Shaping a nanobody interface on a Gemmata TIGR03067 protein

The target was a TIGR03067 domain-containing protein from Gemmata, and the sequence used may represent just one domain of it. Its site combined hydrophobic side chains, mostly on β-strands, with loops rich in aspartate and lysine. All structures and effects described here came from structure prediction rather than measurement, and real binding may differ.

Target sequence: MRIPLLTVLTTIALVLAPARGADETTEKELKRFQGEWKVVELTKDGETRKRDKLKDQAWSFKGDKLVPLDNKDDVATIKIDPSKKPAALDIIDKSGDRVESIYKFTGDDKLTICGQTDGKRPTEFAAKKGSGAMLFVLERVKK

Starting nanobody: QVQLQESGGGLVQPGGSLRLSCAASGTSIRNSIMGWYRQAPGKERELVASIGSRGRTKYAESVEGRFTISRDNVKNTLYLQMNSLKPEDTAMYYCRDFLGLSWGQGTQVTVSS

The two are predicted to dock like this:
């Protein structure tokens, strides 16, 4: 008359046990990205544009998704590796093309991202003329 | 100064063809992920076609088989070849790099019926 509840649980839990401390650390770091961020600076080819030229430029992170709010068709998947120095961030568009990036937080409310698409991850937070890098400075939107 | 300048729009009859151009200045598009977008009056802007940094292309279902995106790295120019145009293709067309920060002026395509 009773179905043993234990029988349902035993097969699932054992199969999923490969979890590592790096996975938990990565999930905690990913939580720091969550929410809405305004783009306050962009440097490309050595030229910096600041907030007055970037109004309405905001990114939303939800789970492993990055959604540019001025162009929701550019939704991307992010993958991070906070163990790298600088910490690594990949931004992967719908087609599977990858922006290989580095990131840093300054406190909880400032995020700096530098990336490029040619398969060479930047080693510094700069976007010099001719480098092909894009350097974003973001500030969290507080509601 | 980084700019993307769209051109090549115009008035065409249904079934006609147009080639749109997107000339980039102040930056190279060689290794960029690029897209063509369109916005019809009263509608949201939509992605029409994209080309990856390694040349892989993707198309909206409504234009697949009729439109072709391409890139000329020597001329630093992105193209959209539009064939078999329909009234539904009437829109302002824009080019943009992935995660780019500004829209250009666009180029108007009007398919008369």
């Amino acid at each position: 008359m009773r179905i043993p509840l234990l029988t349902v649980l035993t097969t699932i839990a054992l199969v999923l046990a490969p979890a590592r401390g790096a996975d938990e650390t990565t999930e905690k770091e990913l939580k720091r990205f969550q929410g809405e961020w305004k783009v306050v600076e962009l440097t490309k080819d050595g030229e910096t544009r600041k907030r007055d030229k970037l109004k309405d430029q905001a990114w939303s992170f939800k789970g492993d998704k990055l959604v540019p709010l001025d162009n929701k068709d550019d939704v991307a998947t992010i993958k991070i590796d906070p163990s790298k120095k600088p910490a690594a961030l990949d931004i992967i568009d719908k087609s599977g093309d990858r922006v290989e990036s580095i990131y840093k937080f300054t406190g909880d409310d400032k995020l700096t991202i530098c990336g490029q698409t040619d398969g060479k991850r930047p080693t510094e937070f700069a976007a010099k003329k001719g480098s092909g890098a894009m350097l974003f400075v973001l500030e969290r939107v507080k509601k | 100064q980084v700019q993307l300048q769209e051109s090549g729009g115009g008035l065409v009859q249904p079934g006609g063809s147009l080639r749109l151009s997107c000339a980039a200045s102040g930056t190279s598009i060689r290794n960029s992920i690029m897209g063509w977008y369109r916005q019809a009056p009263g509608k949201e802007r939509e992605l029409v076609a994209s080309i990856g940094s390694r040349g892989r292309t993707k198309y909206a279902e409504s234009v697949e088989g009729r439109f072709t995106i391409s890139r000329d790295n020597v001329k630093n120019t992105l193209y959209l070849q539009m064939n078999s145009l329909k009234p539904e293709d009437t829109a302002m067309y824009y080019c943009r790099d992935f995660l780019g920060l500004s829209w250009g002026q666009g180029t108007q395509v009007t398919v008369s019926s």

Residues were numbered sequentially along each chain, not by an antibody scheme. In the starting model, the binder's CDR3 placed Phe98 and Leu99 against the target's hydrophobic residues, while its Arg96 and Asp97 formed salt bridges. CDR1, CDR2 and the framework met the surrounding surface. Each variant was made from, and compared with, the best design so far.

The first variant combined D97W, F98G and G100A in CDR3, and the modelled interface deteriorated severely. The binder's Asp97 had formed a salt bridge with target Lys44, its Phe98 had rested against target Asp74, Ile91, Asp93 and Val99, and its Gly100 had grazed target Gln57. No reliable pose remained. Losing both a charge pair and an aromatic ring was a plausible cause, although the edits could not be separated.

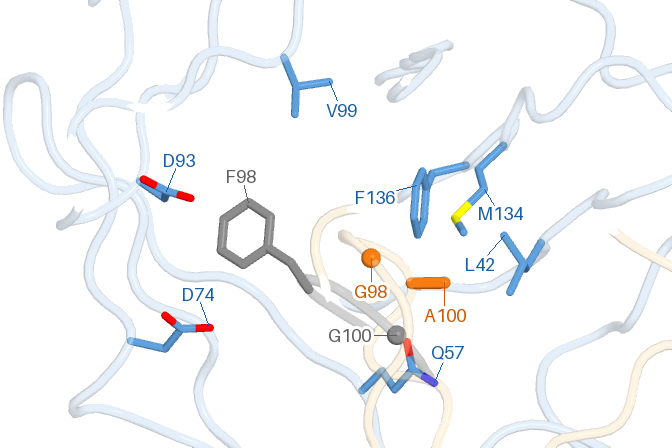
F98G and G100A with target Gln57, Asp74, Asp93 and Val99, showing old side chains in gray, new ones in orange and target residues in blue. The close-ups each come from a single predicted structure, whose polar contacts are dashed; the discussion ignores those that don't recur across predictions.

L99T left the modelled interface about as good as before. The binder's Leu99 had lain against target Trp59, Pro68 and Ile91, whereas threonine touched target Met134. Elsewhere, CDR1 exchanged a hydrogen bond with target Asp45 for one with Lys44. A small, uncharged residue was apparently tolerated here.

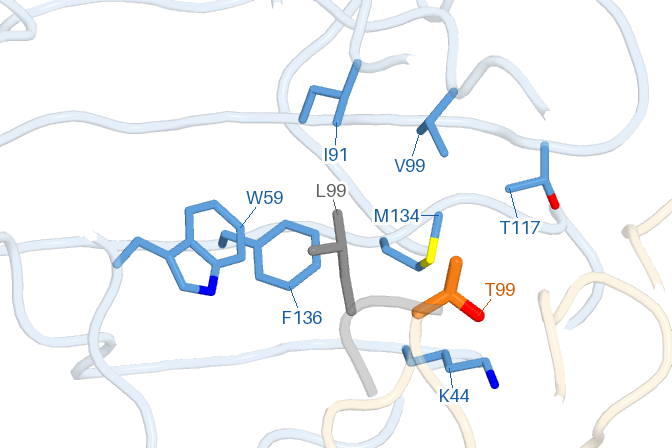
L99T with target Trp59, Ile91 and Met134.

At the same position, L99E was predicted to diminish binding drastically. The complex could no longer be placed with confidence. Glutamate would bring a charge among the target's Trp59, Pro68 and Ile91, probably paying a far higher price for shedding water than threonine had.

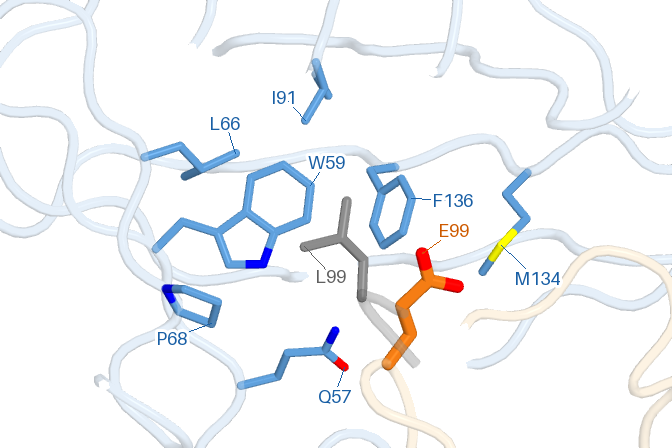
L99E with target Trp59, Pro68 and Ile91.

S53N, in CDR2, made little difference to predicted binding. The binder's Ser53 had shared a backbone hydrogen bond with target Asp97, while asparagine only brushed target Arg98. That bond therefore seemed dispensable.

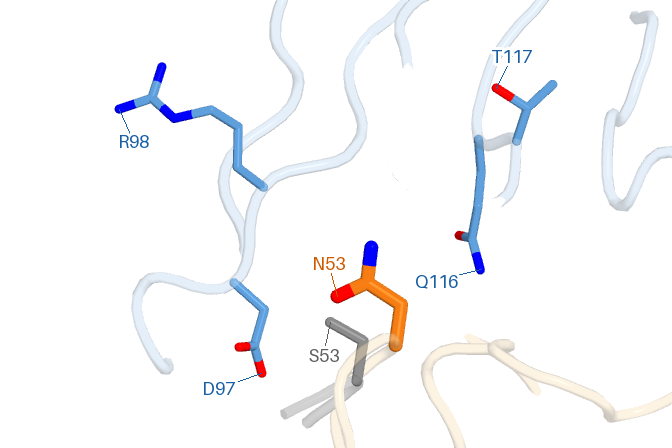
S53N with target Asp97 and Arg98.

With R96S in CDR3, the modelled interface deteriorated sharply. The binder's Arg96 had formed a salt bridge with target Asp70, which short, neutral serine could not reproduce, and no dependable pose emerged. This single edit suggested that the arginine helped anchor the nanobody at the acidic loop.

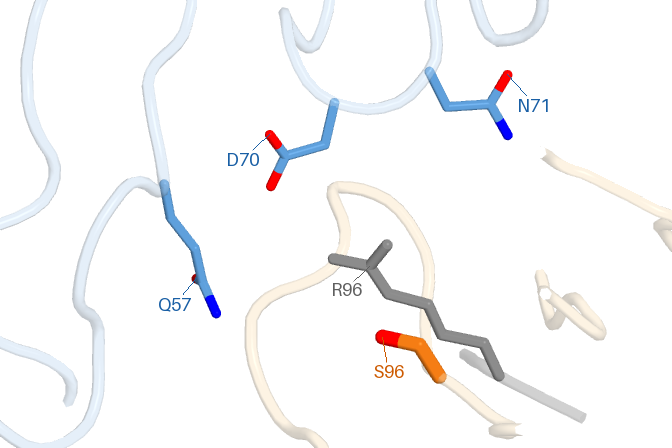
R96S with target Asp70 and Asn71.

Together, N31D, R54S and R96H were predicted to diminish binding greatly. The binder's Asn31 had contacted target Thr117 and Asp118, its Arg54 had skimmed target Asp97 and Gly119, and its Arg96 had paired with target Asp70. All three edits made the binder less positive near target aspartates, and the pose became uncertain. Losing Arg96 might have sufficed, since histidine is shorter and mostly neutral.

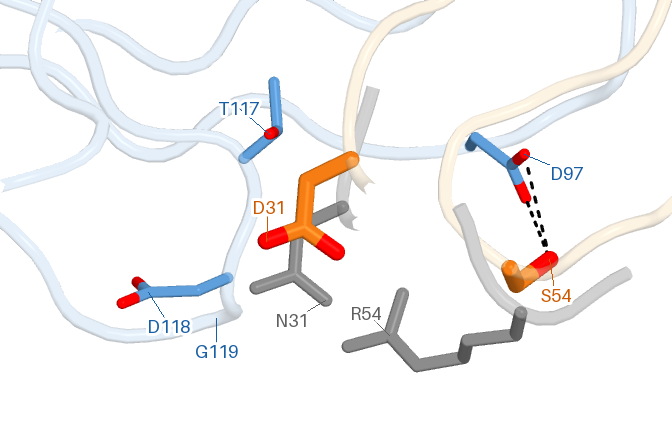
N31D and R54S with target Asp97, Thr117, Asp118 and Gly119.

G52Y, in CDR2, caused a large deterioration of the modelled interface. The binder's Gly52 had just touched target Asp97, and with tyrosine no trustworthy pose was found. There was probably too little room for a ring beside this target loop.

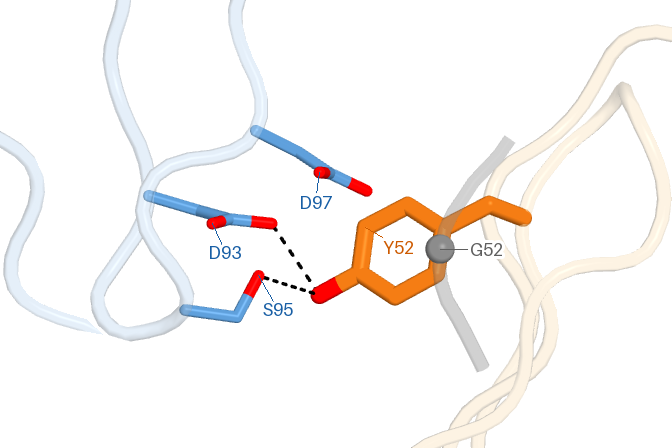
G52Y with target Asp93, Ser95 and Asp97.

The modelled interface deteriorated with T27H in CDR1. Histidine kept the contact that the binder's Thr27 had made with target Lys44, but not its hydrogen bond to target Asp45. The pose also shifted: binder Ile33 left target Asp97 and Thr117, while new contacts formed with target Pro68, Lys94 and Ser95. The smaller threonine seemed a better fit.

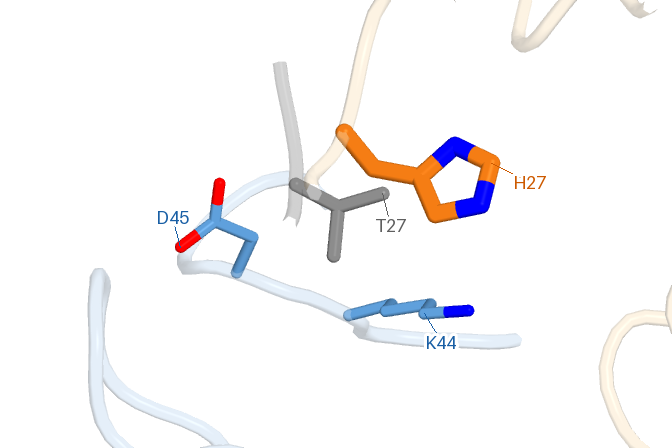
T27H with target Lys44 and Asp45.

K58Y, in CDR2, was predicted to boost binding substantially. The binder's Lys58 had leaned on target Ser95 alone, whereas tyrosine lay against both Lys94 and Ser95, and binder Tyr37 gained packing on target Asp74. A ring can cover the hydrocarbon stem of a lysine, and the edit may also have relieved repulsion between the two lysines. This variant became the best design so far.

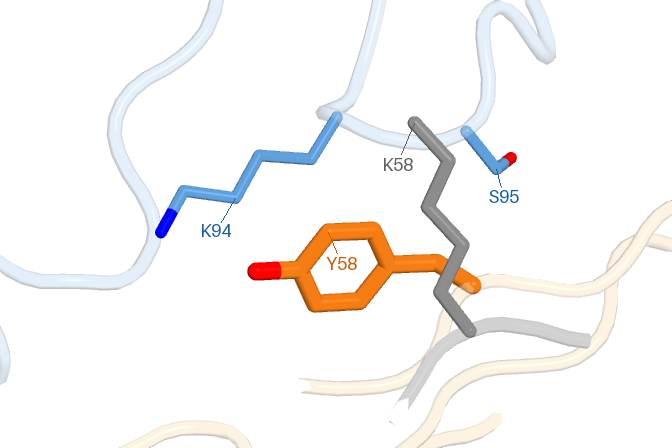
K58Y with target Lys94 and Ser95.

Predicted binding was essentially unchanged by G26R in CDR1. The binder's Gly26 had made no stable contact, and arginine merely grazed target Asp45, while binder Arg56 lost its packing on target Ser95. A nearby opposite charge seemed to offer little without a formed salt bridge.

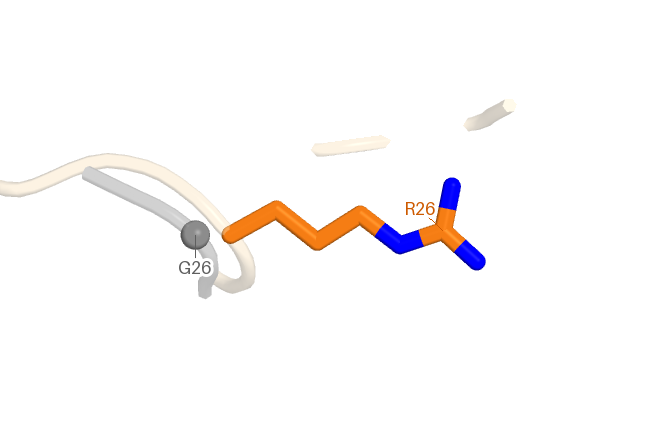
G26R, with no target residue near enough to be drawn.

When I51V, L99I and S102G were combined, the modelled interface deteriorated. Binder position 51 lost a faint contact with target Asp97, and neighbouring Gly52 lost its backbone hydrogen bond to that residue. Ile99 kept target Trp59 and reached Phe136, but left Pro68 and Ile91. Binder position 102, formerly brushing target Arg49, Lys53 and Gln57, retained only the last. No single edit could be blamed.

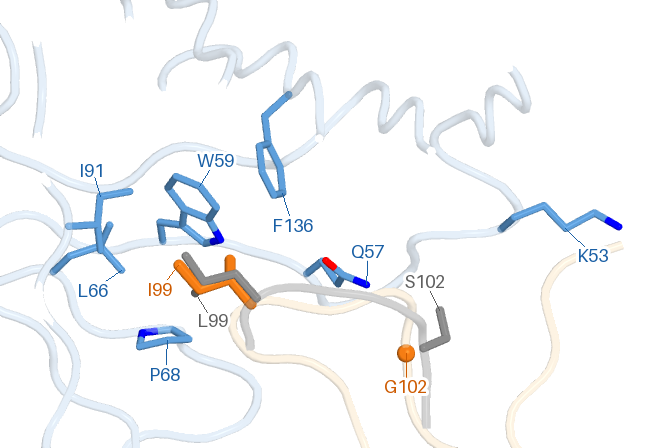
L99I and S102G with target Lys53, Gln57, Trp59, Ile91 and Phe136.

S32P, in CDR1, was predicted to diminish binding. The binder's Ser32 had lightly touched target Lys44 and Thr117, and proline touched only Thr117. Binder Asn31 lost its backbone hydrogen bond to that threonine, although Ser53 gained one to target Asp97. Proline's rigid backbone may have constrained the loop unfavorably.

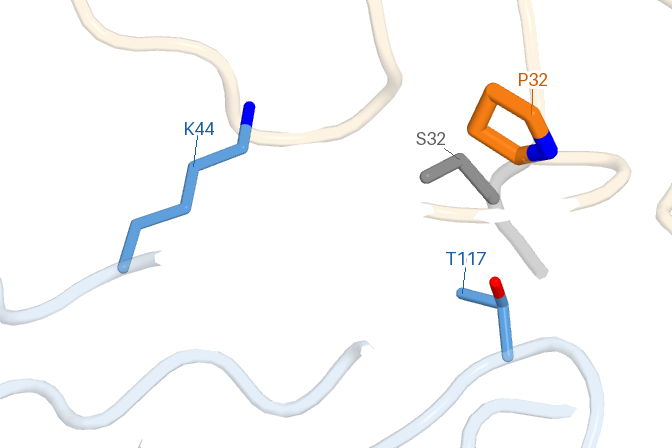
S32P with target Lys44 and Thr117.

The combination of S32E, L99F and S102I neither improved nor impaired the modelled interface appreciably. The binder's Glu32 formed a salt bridge with target Lys44 and met Met134, its Phe99 spread across target Trp59, Ile91, Val99, Met134 and Phe136, and its Ile102 only skimmed target Arg49. Losses elsewhere, including binder Ile33's contacts with target Asp97 and Thr117, may have offset these gains.

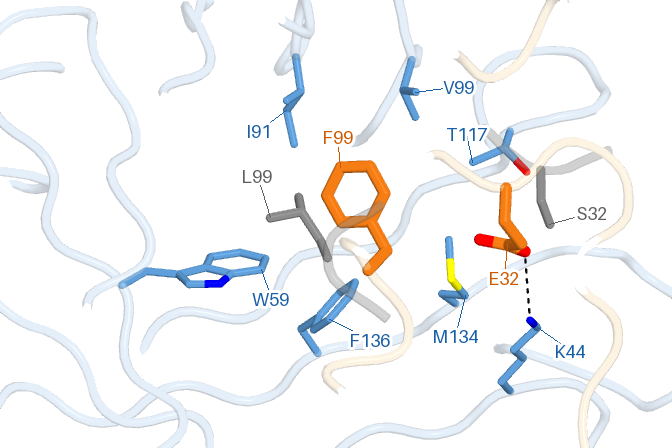
L99F and S32E with target Lys44, Trp59, Ile91, Met134 and Phe136.

Y58F had no clear effect on predicted binding. Phenylalanine lay against target Lys94 and Ser95 just as tyrosine had, implying that the ring mattered here and the hydroxyl did not. Tyrosine was retained.

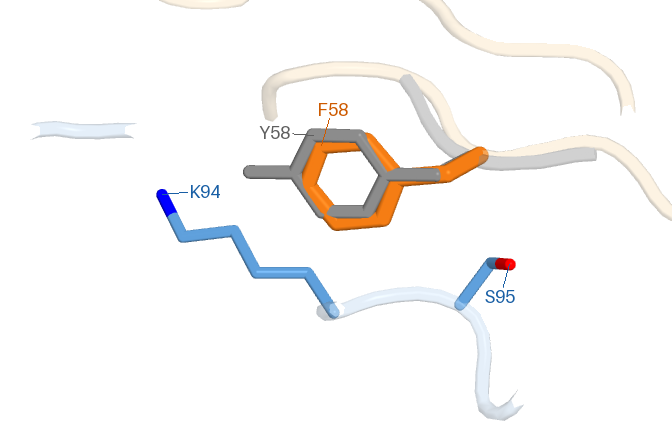
Y58F with target Lys94 and Ser95.

The modelled interface improved with L101G in CDR3. By this stage the binder's Leu101 only grazed target Arg49 and Gln57, whereas glycine made a backbone hydrogen bond to Gln57. Binder Gly100 gained a backbone hydrogen bond to target Arg49, Leu99 reached target Phe136, and framework Arg45 bonded to the backbone of target Asp70. Removing an underused side chain probably let the loop settle closer, and the edit was carried forward.

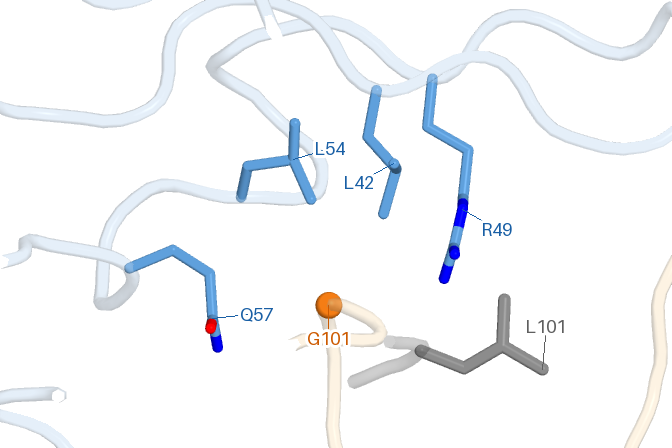
L101G with target Arg49 and Gln57.

S28T, S32Y and G52A were jointly predicted to boost binding. The binder's Thr28, like serine before it, scarcely touched target Asp45. Its Ser32 had hydrogen bonded to target Lys44, whereas Tyr32 packed against Lys44, Gly132 and Met134 and bonded to Asp45. Its Ala52 only brushed target Asp97, giving up glycine's backbone hydrogen bond. Binder Asn31 moved from target Thr117 to Gly132, and Arg54 met target Asp118. The new ring was a plausible contributor, but no edit was tested alone, and all three were kept.

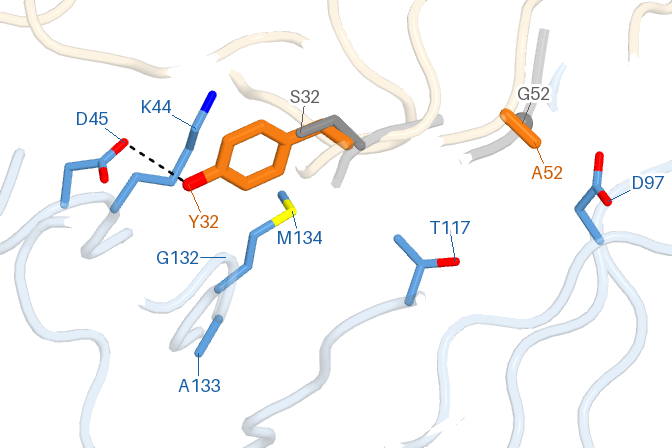
S32Y and G52A with target Lys44, Asp45, Asp97, Gly132 and Met134.

After Y32F, the modelled interface held steady. Phenylalanine preserved the packing on target Lys44, Gly132 and Met134 without the hydrogen bond to Asp45, so that bond appeared to add little. Tyr32 stayed in the binder.

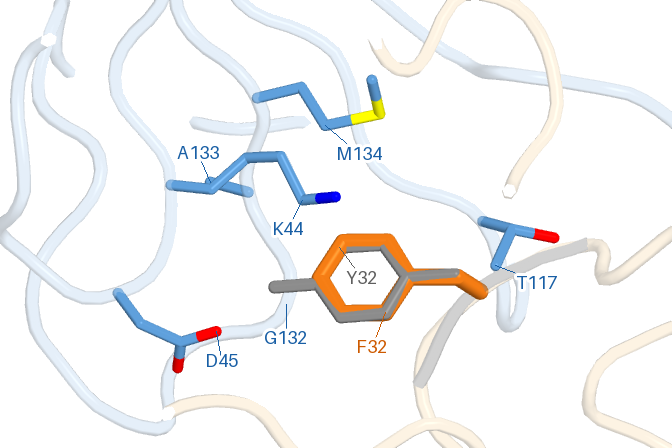
Y32F with target Lys44, Asp45, Gly132 and Met134.

The best design overall carried S28T, S32Y, G52A, K58Y and L101G. Its interface was confidently modelled, and it was predicted to bind far better than the starting nanobody.

Final nanobody: QVQLQESGGGLVQPGGSLRLSCAASGTTIRNYIMGWYRQAPGKERELVASIASRGRTYYAESVEGRFTISRDNVKNTLYLQMNSLKPEDTAMYYCRDFLGGSWGQGTQVTVSS

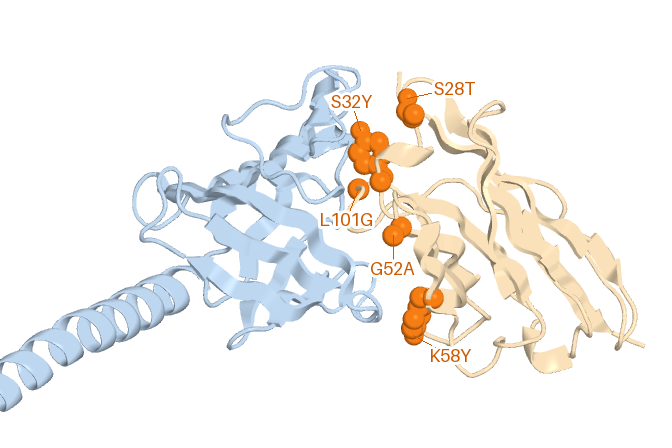
The final complex, with the target in pale blue, the binder in pale orange and side chains differing from the start as orange spheres.

Against this target, the predictions favored a CDR3 with a hydrophobic centre and charged partners beside it. Binder Arg96, finally paired with target Asp70 and Asp74, was the clearest requirement. Binder Asp97, facing target Lys44, and Phe98, on target Ile91 and Val99, also appeared worth keeping, although they were only changed together. Binder position 99 suited an uncharged side chain such as leucine near target Trp59, and position 101 suited glycine.

Around this core, the models favored an aromatic ring at binder position 58 against target Lys94 and Ser95, and probably another at 32 against target Lys44 and Met134, with neither needing a hydroxyl. They disfavored removing the binder's Arg96, or introducing glutamate at 99, bulk at 52, proline at 32 or histidine in place of Thr27.